The target is an AFP-like domain-containing protein from Bacteroidales. Its binding site combines helices, strands and loops, with aliphatic and aromatic side chains lying among charged ones. The binder is a nanobody. All structures here are computed, and each gain or loss in binding is a prediction that no experiment has checked.

Target sequence: MVFHAVTMYPVPNDLVNLRVLTTLKNELGTLVGYSSHDKGVVIPAAAVALGACVIEKHFTIDRTMIGPDHIASVEPRGMELTKRYSSVVWQSLGSAERELNENEKAARIKYGVSVTSKRNIPAGKIIEEDDIMVKCPGGGISPVKYWDLFGKKATKDIAVDKTIYDGDIA

Starting nanobody: QLQLVESGGGLVQAGGSMRLSCAASGFIDNMLLGWHRQAPGKQRELVAKIIDDDTFYDDSVKGRFTISRDNTKNTVYLQMNSLKVEDTAVYYCAALELEGQRLFNYWGQGTQVTVSS

Modelled complex:
């Protein structure tokens, strides 16, 4: 595991360079951490969003203690918020592949996408399954009518990758 | 891969009733579900479909056929009443699922319904 840290206590926001986390992860192919020397709780949560799996933060009971580490340290509430916000951000990352919940799936079929030409469809051609697909946005023929289309004819030439509307099929 | 298996087909006299069942191997709660039929020498045609609580019927079966589902049993039904000789066909269960940007159209193997005069 490798940590991104800036050796300033505290570090100014514009010198944190959180994008270094992405560089380390991509170049080294290892787990990355963020060692927080910034003030507050926002930047550690953002580091989680950029791929940090560990947040290191100094803790102090008393900020009046002498030493550079104590200036950059958080009090117990700051540590609690850092943990809470980092956890919330971690939970919200999910997958790069959007997985719809069951209610969203039905709504997308009904309203969220349109029947779309998969290839050129000449005027008068009887519609086949290989002629059509679905794509965002809605507003064309809904996939609720997907099965209704087979056996109907194109009323005009339909170029590839075009939203299909009720008047385009008969 | 969602699997659909139809049952309940067979021989029935005109004017009779029959209930088809379609057992799914997975959850069907938010899919477009339907029944199609193919008579000898004809193309497959849509009979009925359901999504959420919205139902749709071909004009030839309105008032005689009822599509329903039981999500707890992952099962789709077609209740067929007042059957006519013209209803003789292989009946197929179908499901349409949208996952991400991909449309999946699942079909059963079919069950024969024969209506004798």
């Amino acid at each position: 595991m490798v940590f991104h840290a800036v050796t300033m206590y505290p570090v100014p926001n514009d010198l944190v360079n959180l994008r270094v986390l992405t560089t380390l992860k991509n170049e080294l192919g290892t787990l990355v951490g963020y060692s927080s020397h910034d003030k507050g709780v926002v930047i550690p949560a953002a580091a989680v969003a950029l791929g940090a799996c560990v947040i290191e933060k100094h803790f102090t009971i008393d900020r009046t203690m002498i030493g550079p580490d104590h200036i950059a340290s958080v009090e117990p509430r700051g540590m609690e918020l850092t943990k809470r916000y980092s956890s919330v951000v971690w939970q919200s990352l999910g997958s790069a592949e959007r997985e719809l919940n069951e209610n969203e799936k039905a709504a997308r079929i009904k309203y969220g996408v349109s029947v779309t030409s998969k290839r050129n469809i000449p005027a008068g051609k009887i519609i086949e399954e290989d002629d059509i697909m679905v794509k965002c946005p809605g507003g064309g023929i809904s996939p609720v009518k997907y099965w209704d289309l087979f056996g109907k004819k194109a009323t005009k030439d339909i170029a590839v990758d075009k939203t299909i509307y009720d008047g385009d099929i008969a | 891969q969602l699997q659909l298996v139809e049952s309940g087909g067979g021989l029935v006299q005109a004017g009779g009733s029959m209930r088809l069942s379609c057992a799914a191997s997975g959850f069907i709660d938010n899919m477009l579900l339907g029944w199609h039929r193919q008579a000898p020498g004809k193309q497959r045609e849509l009979v009925a479909k359901i999504i959420d609580d919205d139902t749709f019927y071909d004009d030839s079966v309105k008032g005689r056929f009822t599509i329903s589902r039981d999500n707890t049993k992952n099962t789709v039904y077609l209740q067929m009443n007042s059957l006519k000789v013209e209803d003789t066909a292989v009946y197929y269960c179908a499901a349409l699922e949208l996952e991400g940007q991909r449309l999946f159209n699942y079909w059963g193997q079919g069950t024969q319904v024969t209506v004798s005069s």

Numbering runs sequentially along each chain, not by an antibody scheme. At the start, the binder's Leu32, His36, Lys49, Ala94 and Leu96 gather around target Trp147. CDR2 forms salt bridges with target Lys110 and Asp148, while CDR3 covers a largely nonpolar surface that includes Ile109, Val113, Val134 and Tyr146. Each candidate is built from and compared with the best design so far, called the parent.

The first candidate, L33M+L98R, is predicted to be harmless but no better than the parent. In CDR1, residue 33 only grazes target Trp147 as either leucine or methionine. In CDR3, Arg98 keeps leucine's packing against target Ile109 and Val113 and adds hydrogen bonds to the backbone of Arg108, Ile109 and Tyr111. However, the binder's Asp52 and Asp54 lose their salt bridges to target Lys110, so gains and losses may cancel. The parent stays.

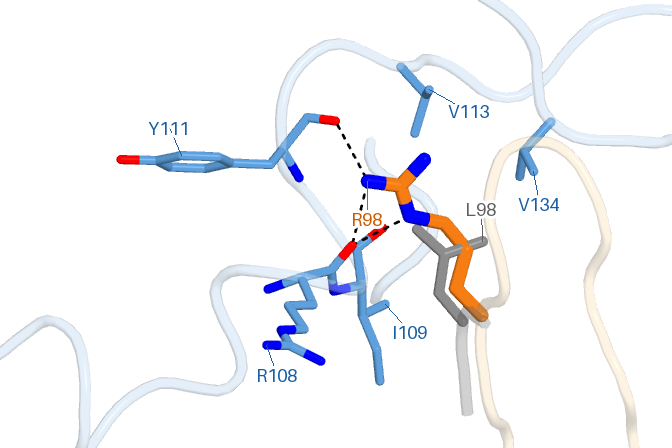
L98R beside target Arg108, Ile109, Tyr111 and Val113, with the old side chain gray, the new one orange and target residues blue. The close-ups each come from a single predicted structure, whose polar contacts are dashed; some don't hold up in repeat predictions, and the text doesn't count them.

L33I+N105H performs about as well as the parent in silico and is not kept. Residue 33 again makes only marginal contact. In CDR3, Asn105 hydrogen-bonds to target Glu129 and Trp147; histidine keeps the bond to Glu129 and exchanges the other for packing against Tyr146, apparently an even trade.

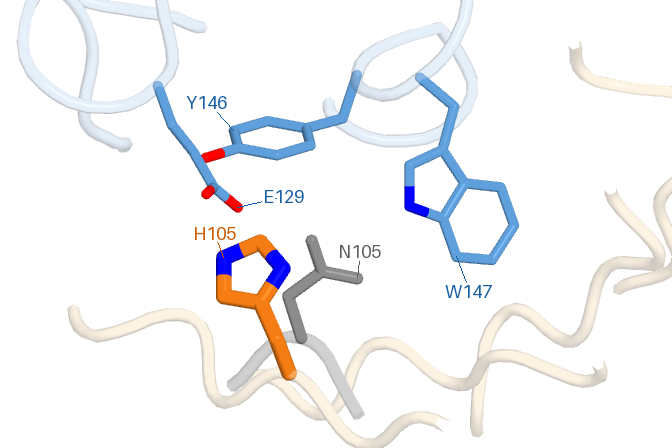
N105H with target Glu129, Tyr146 and Trp147.

The single replacement L98V is neutral in the calculation. The shorter, branched valine still rests against target Arg108 and Ile109, and meets Val134 and Pro143 in place of Val113, while binder Leu96 loses contact with Pro143. Nonpolar packing seems merely to be redistributed, and the starting design remains the parent.

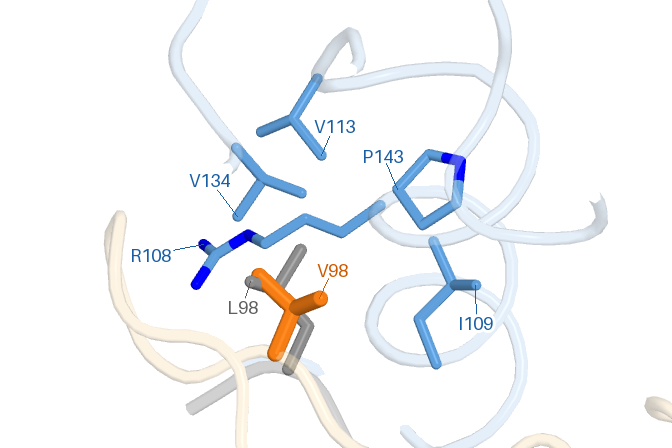
L98V with target Arg108, Ile109, Val113, Val134 and Pro143.

I51V+L96Y is strongly disfavored by the calculation. In the parent, Ile51 of CDR2 lies against target Ile109 and Lys110, and Leu96 of CDR3 fits among target Pro143, Tyr146 and Trp147. The candidate cannot be placed reliably on the target, so its contacts are unknown. Tyrosine may be too bulky for that space, although shortening residue 51 could also contribute.

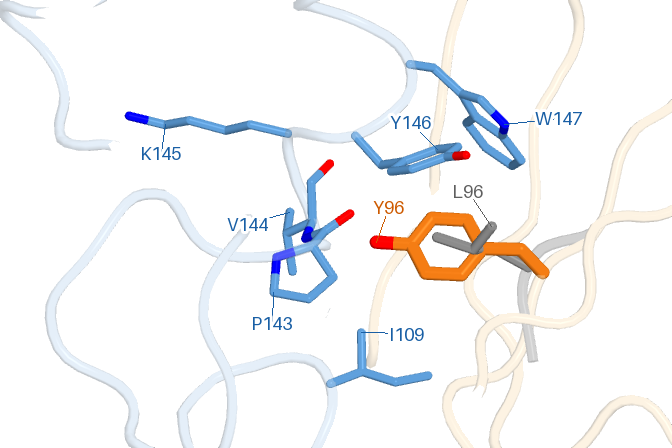
L96Y laid onto the parent's pose, near target Pro143, Tyr146 and Trp147.

D52E+N105Q outperforms the parent in silico. Each replacement lengthens a side chain by a methylene while preserving its functional group. Glu52 in CDR2 keeps the salt bridge to target Lys110 and now also touches Ala106, and Gln105 in CDR3 keeps the hydrogen bonds to target Glu129 and Trp147. Extra reach may let these polar groups meet their partners more comfortably, but neither replacement can be credited alone. Both pass into the new parent.

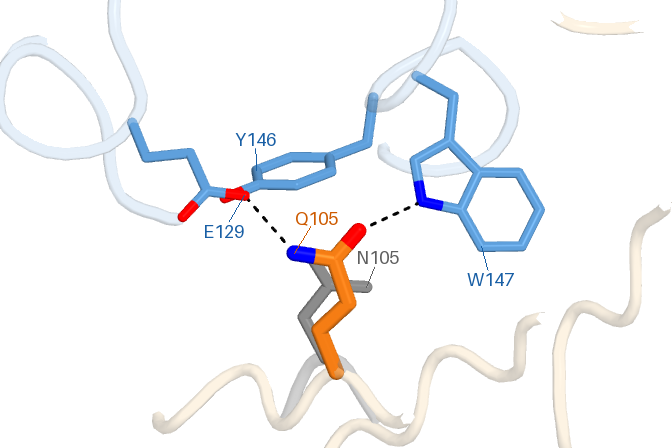
N105Q with target Glu129, Tyr146 and Trp147.

Next comes G34K+L96A, which is predicted to be very harmful and yields no trustworthy model of the complex. The parent's Gly34, in CDR1, lies just within reach of target Trp147, so lysine there may force a long, charged chain against the ring. Alanine at 96 removes most of the side chain that lay against target Tyr146 and Trp147. Either crowding or a cavity could account for the result.

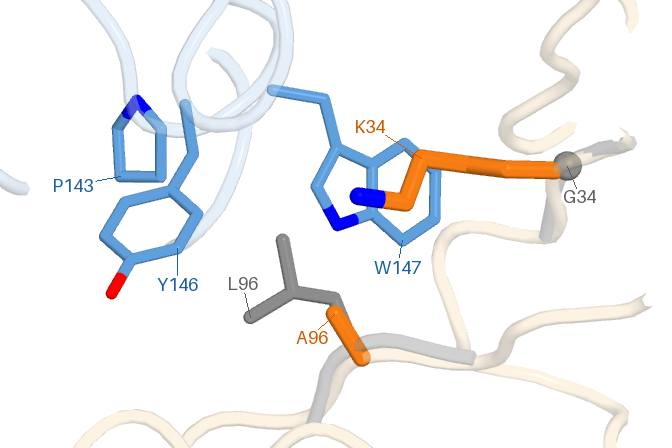
G34K+L96A laid onto the parent's pose, near target Pro143, Tyr146 and Trp147.

G34A+G100S underperforms in silico. Ala34 now packs against target Trp147, as does binder Trp107, but binder Lys49 loses its contact with that ring. In CDR3, the backbone hydrogen bond from Gly100 to target Arg108 disappears, and serine finds no lasting partner. Glycine permits tight spaces and unusual backbone angles, so adding a side chain could be costly at either position.

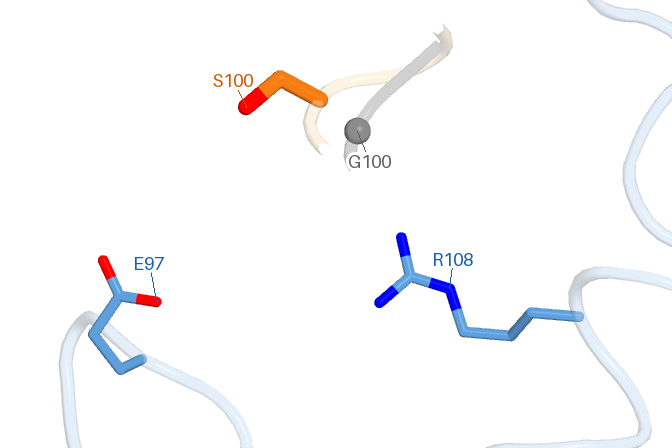
G100S with target Glu97 and Arg108.

With L32M+K49M, the calculation favors the parent. Met32 in CDR1 touches target Val144 and Trp147, as leucine did. Met49 in CDR2 touches them too, but cannot reproduce lysine's salt bridge to target Asp148 or its hydrogen bond to the backbone of Val144. Losing those polar links is the likelier cause, though it is not tested separately. A new salt bridge from binder Glu99 to target Lys105 evidently does not compensate.

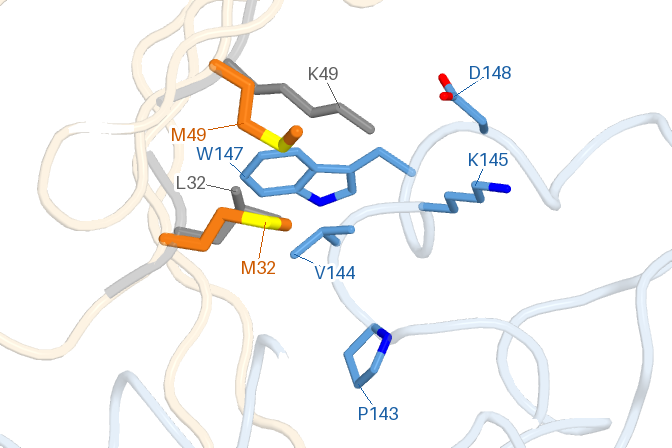
L32M+K49M with target Val144, Trp147 and Asp148.

L32Y, on its own, underperforms by a wide margin in silico. The parent's leucine nestles against target Val144 and Trp147, whereas the tyrosine candidate has no dependable binding geometry. A larger, rigid ring probably cannot fit where the aliphatic side chain does.

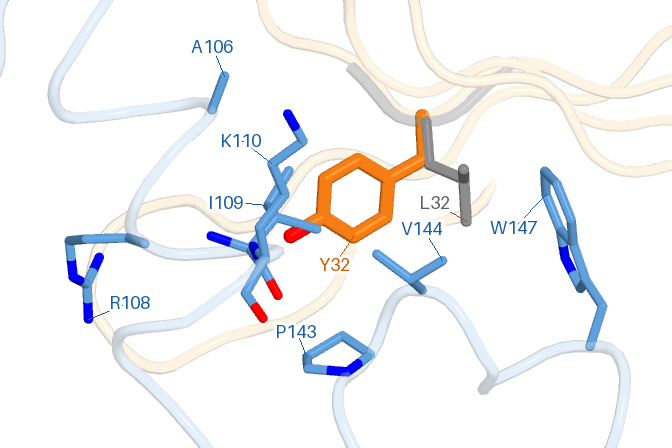
L32Y laid onto the parent's pose, near target Ile109, Pro143, Val144 and Trp147.

The calculation heavily disfavors N30D+L103R and finds no convincing arrangement of the complex. In the parent, Asn30 of CDR1 touches target Lys105, and Leu103 of CDR3 covers target Val134 and Tyr146. Arginine would bring a charge onto that nonpolar patch, while aspartate, despite the nearby lysine, might be repelled by target Glu102. The pair does not reveal which matters more.

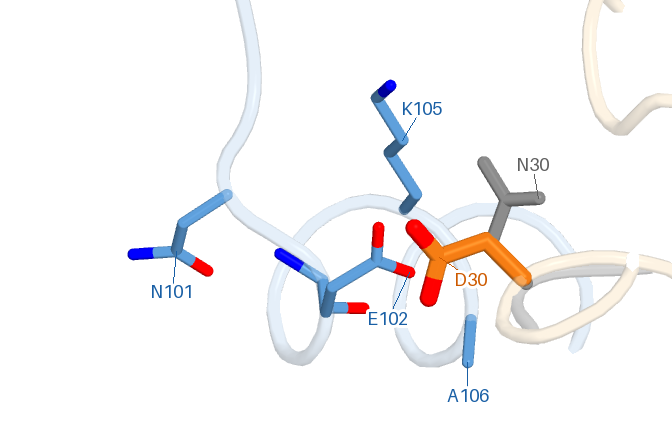
N30D laid onto the parent's pose, near target Glu102, Lys105 and Ala106.

Q101Y+Q105M, both in CDR3, is predicted to be harmful. Residue 101 trades contact with target Lys135 for Val113 and Cys136. Met105 lies against target Tyr146 and Trp147 but gives up glutamine's hydrogen bonds to Glu129 and Trp147. Leaving a carboxylate and an indole NH without their partner may cost more than the packing returns, although the tyrosine could share the blame.

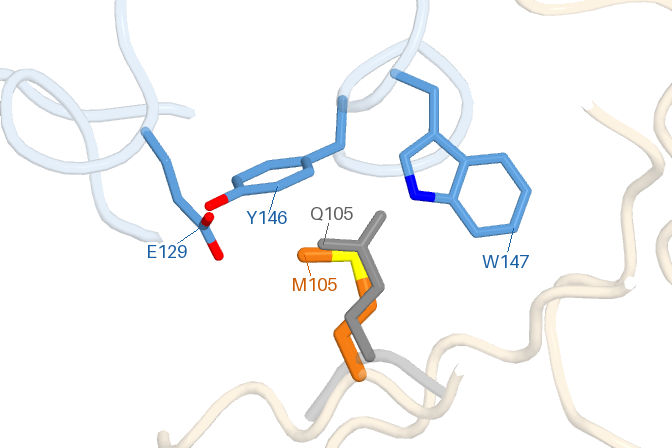
Q105M with target Glu129, Tyr146 and Trp147.

N30G is predicted to be helpful. Asparagine's packing against target Lys105 is lost, and glycine only brushes the helix there. The gains appear elsewhere: binder Ile51 reaches target Ala106, and the framework residues Arg69 and Asn71 form a salt bridge and a hydrogen bond, respectively, with target Glu102. Removing a side chain seems to let the surrounding binder surface settle closer to the helix. This candidate becomes the parent.

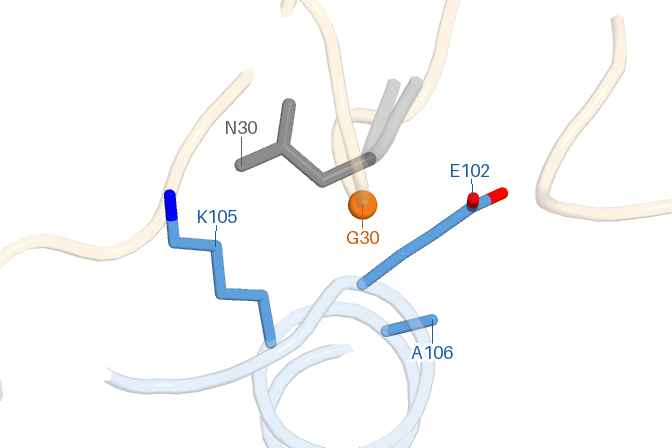
N30G with target Glu102, Lys105 and Ala106.

D53T+L98V is favored by the calculation and is carried forward. Residue 53 in CDR2 has no persistent target contact before or after. Val98 leaves target Arg108, keeps Val113 and picks up Ile109 and Pro143. Binder Gly100 also loses its bond to Arg108, but Gly30 gains a backbone-to-backbone hydrogen bond with target Ala106, and binder Gln101 bonds to the backbone of target Cys136. Recall that L98V alone was neutral in the starting design. The benefit may therefore come from Thr53, from valine in its altered surroundings, or from both.

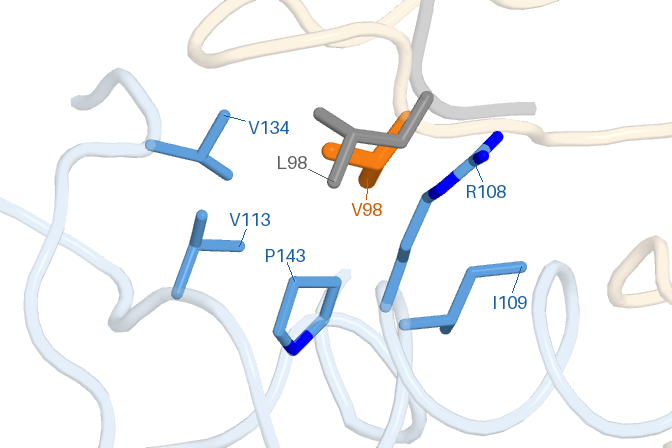
L98V among target Arg108, Ile109, Val113, Val134 and Pro143.

F56Y+L103V underperforms the new parent in silico. Neither aromatic residue at CDR2 position 56 holds a stable contact here. Val103 still touches target Val134 and Tyr146, but its loop partners change: binder Val98 exchanges target Val113 for Val134, Gly100 regains its bond to target Arg108, and Gln101 lets go of target Cys136. The shorter side chain may pull CDR3 into a poorer fit, though an effect of Tyr56 cannot be excluded.

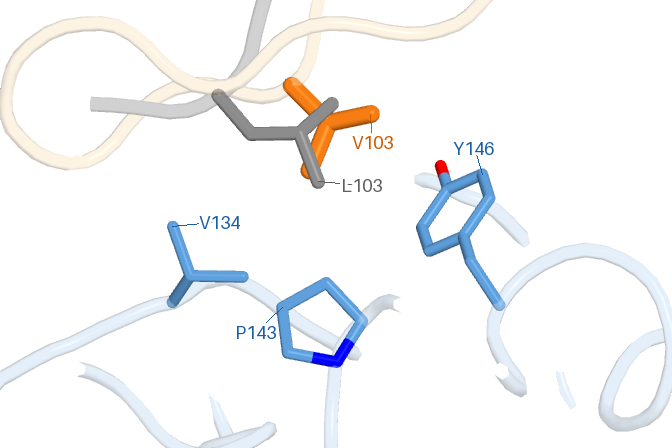
L103V with target Val134, Pro143 and Tyr146.

For D29E+Q101G, the calculation shows no clear preference, so the parent stays. In CDR1, Glu29 still touches target Glu102 but avoids the close approach of like charges seen with aspartate. Against that, Gly101 gives up glutamine's packing on target Lys135 and Cys136 and its hydrogen bond, and binder Asn71 loses its bond to Glu102. Reduced repulsion may offset these losses.

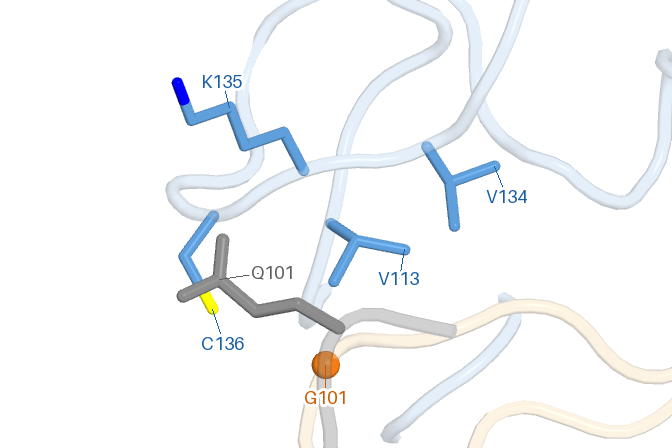
Q101G with target Val113, Val134, Lys135 and Cys136.

L32F is predicted to be severely harmful. Phenylalanine keeps target Val144 but loses Trp147, meeting Tyr111 and Pro143 instead. The whole binder shifts, so that Gly30 loses its bond to target Ala106 and Ile51 comes away from target Ala106 and Ile109. Since tyrosine also fares badly here, the problem is probably the ring's size and shape rather than tyrosine's hydroxyl.

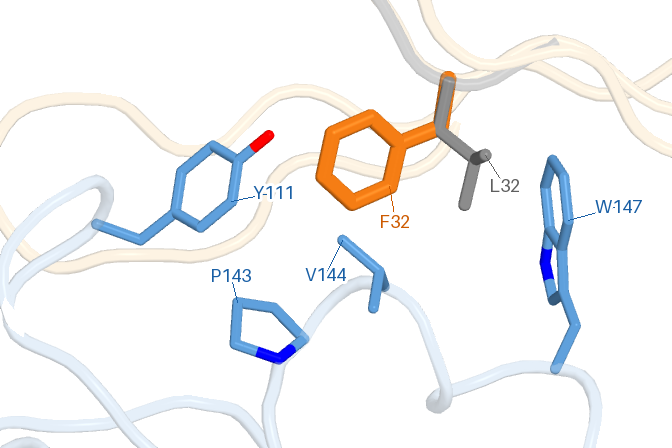
L32F with the parent laid onto the new pose, near target Tyr111, Pro143, Val144 and Trp147.

The best design overall carries N30G+D52E+D53T+L98V+N105Q and far outperforms the starting nanobody in silico.

Final sequence: QLQLVESGGGLVQAGGSMRLSCAASGFIDGMLLGWHRQAPGKQRELVAKIIETDTFYDDSVKGRFTISRDNTKNTVYLQMNSLKVEDTAVYYCAALEVEGQRLFQYWGQGTQVTVSS

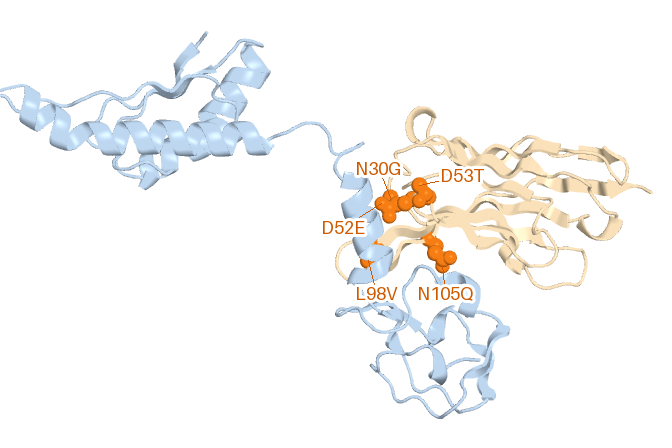
The final complex, with the target pale blue, the binder pale orange and side chains that differ from the start as orange spheres.

What does this target want from a binder? The predictions favor a close, largely aliphatic fit around its Val144, Tyr146 and Trp147. Binder Leu32 and Leu96 supply it, supported by His36, Leu46 and Ala94, while Val98 and Leu103 cover the adjoining nonpolar surface.

Around that core, the favored designs match the target's polar groups. Binder Lys49 pairs with target Asp148, acidic residues at 52 and 54 with target Lys110, and a hydrogen-bonding residue at 105, glutamine in the best design, with target Glu129. Glycine is preferred at 30, apparently because it lets the framework reach target Glu102.

The clearest thing the predictions advise against is an aromatic ring at binder position 32. On the weaker evidence of paired replacements, they also disfavor a much larger or smaller residue at 96, a charged or shorter one at 103, side chains in place of Gly34 and Gly100, and methionine in place of the polar residues at 49 and 105.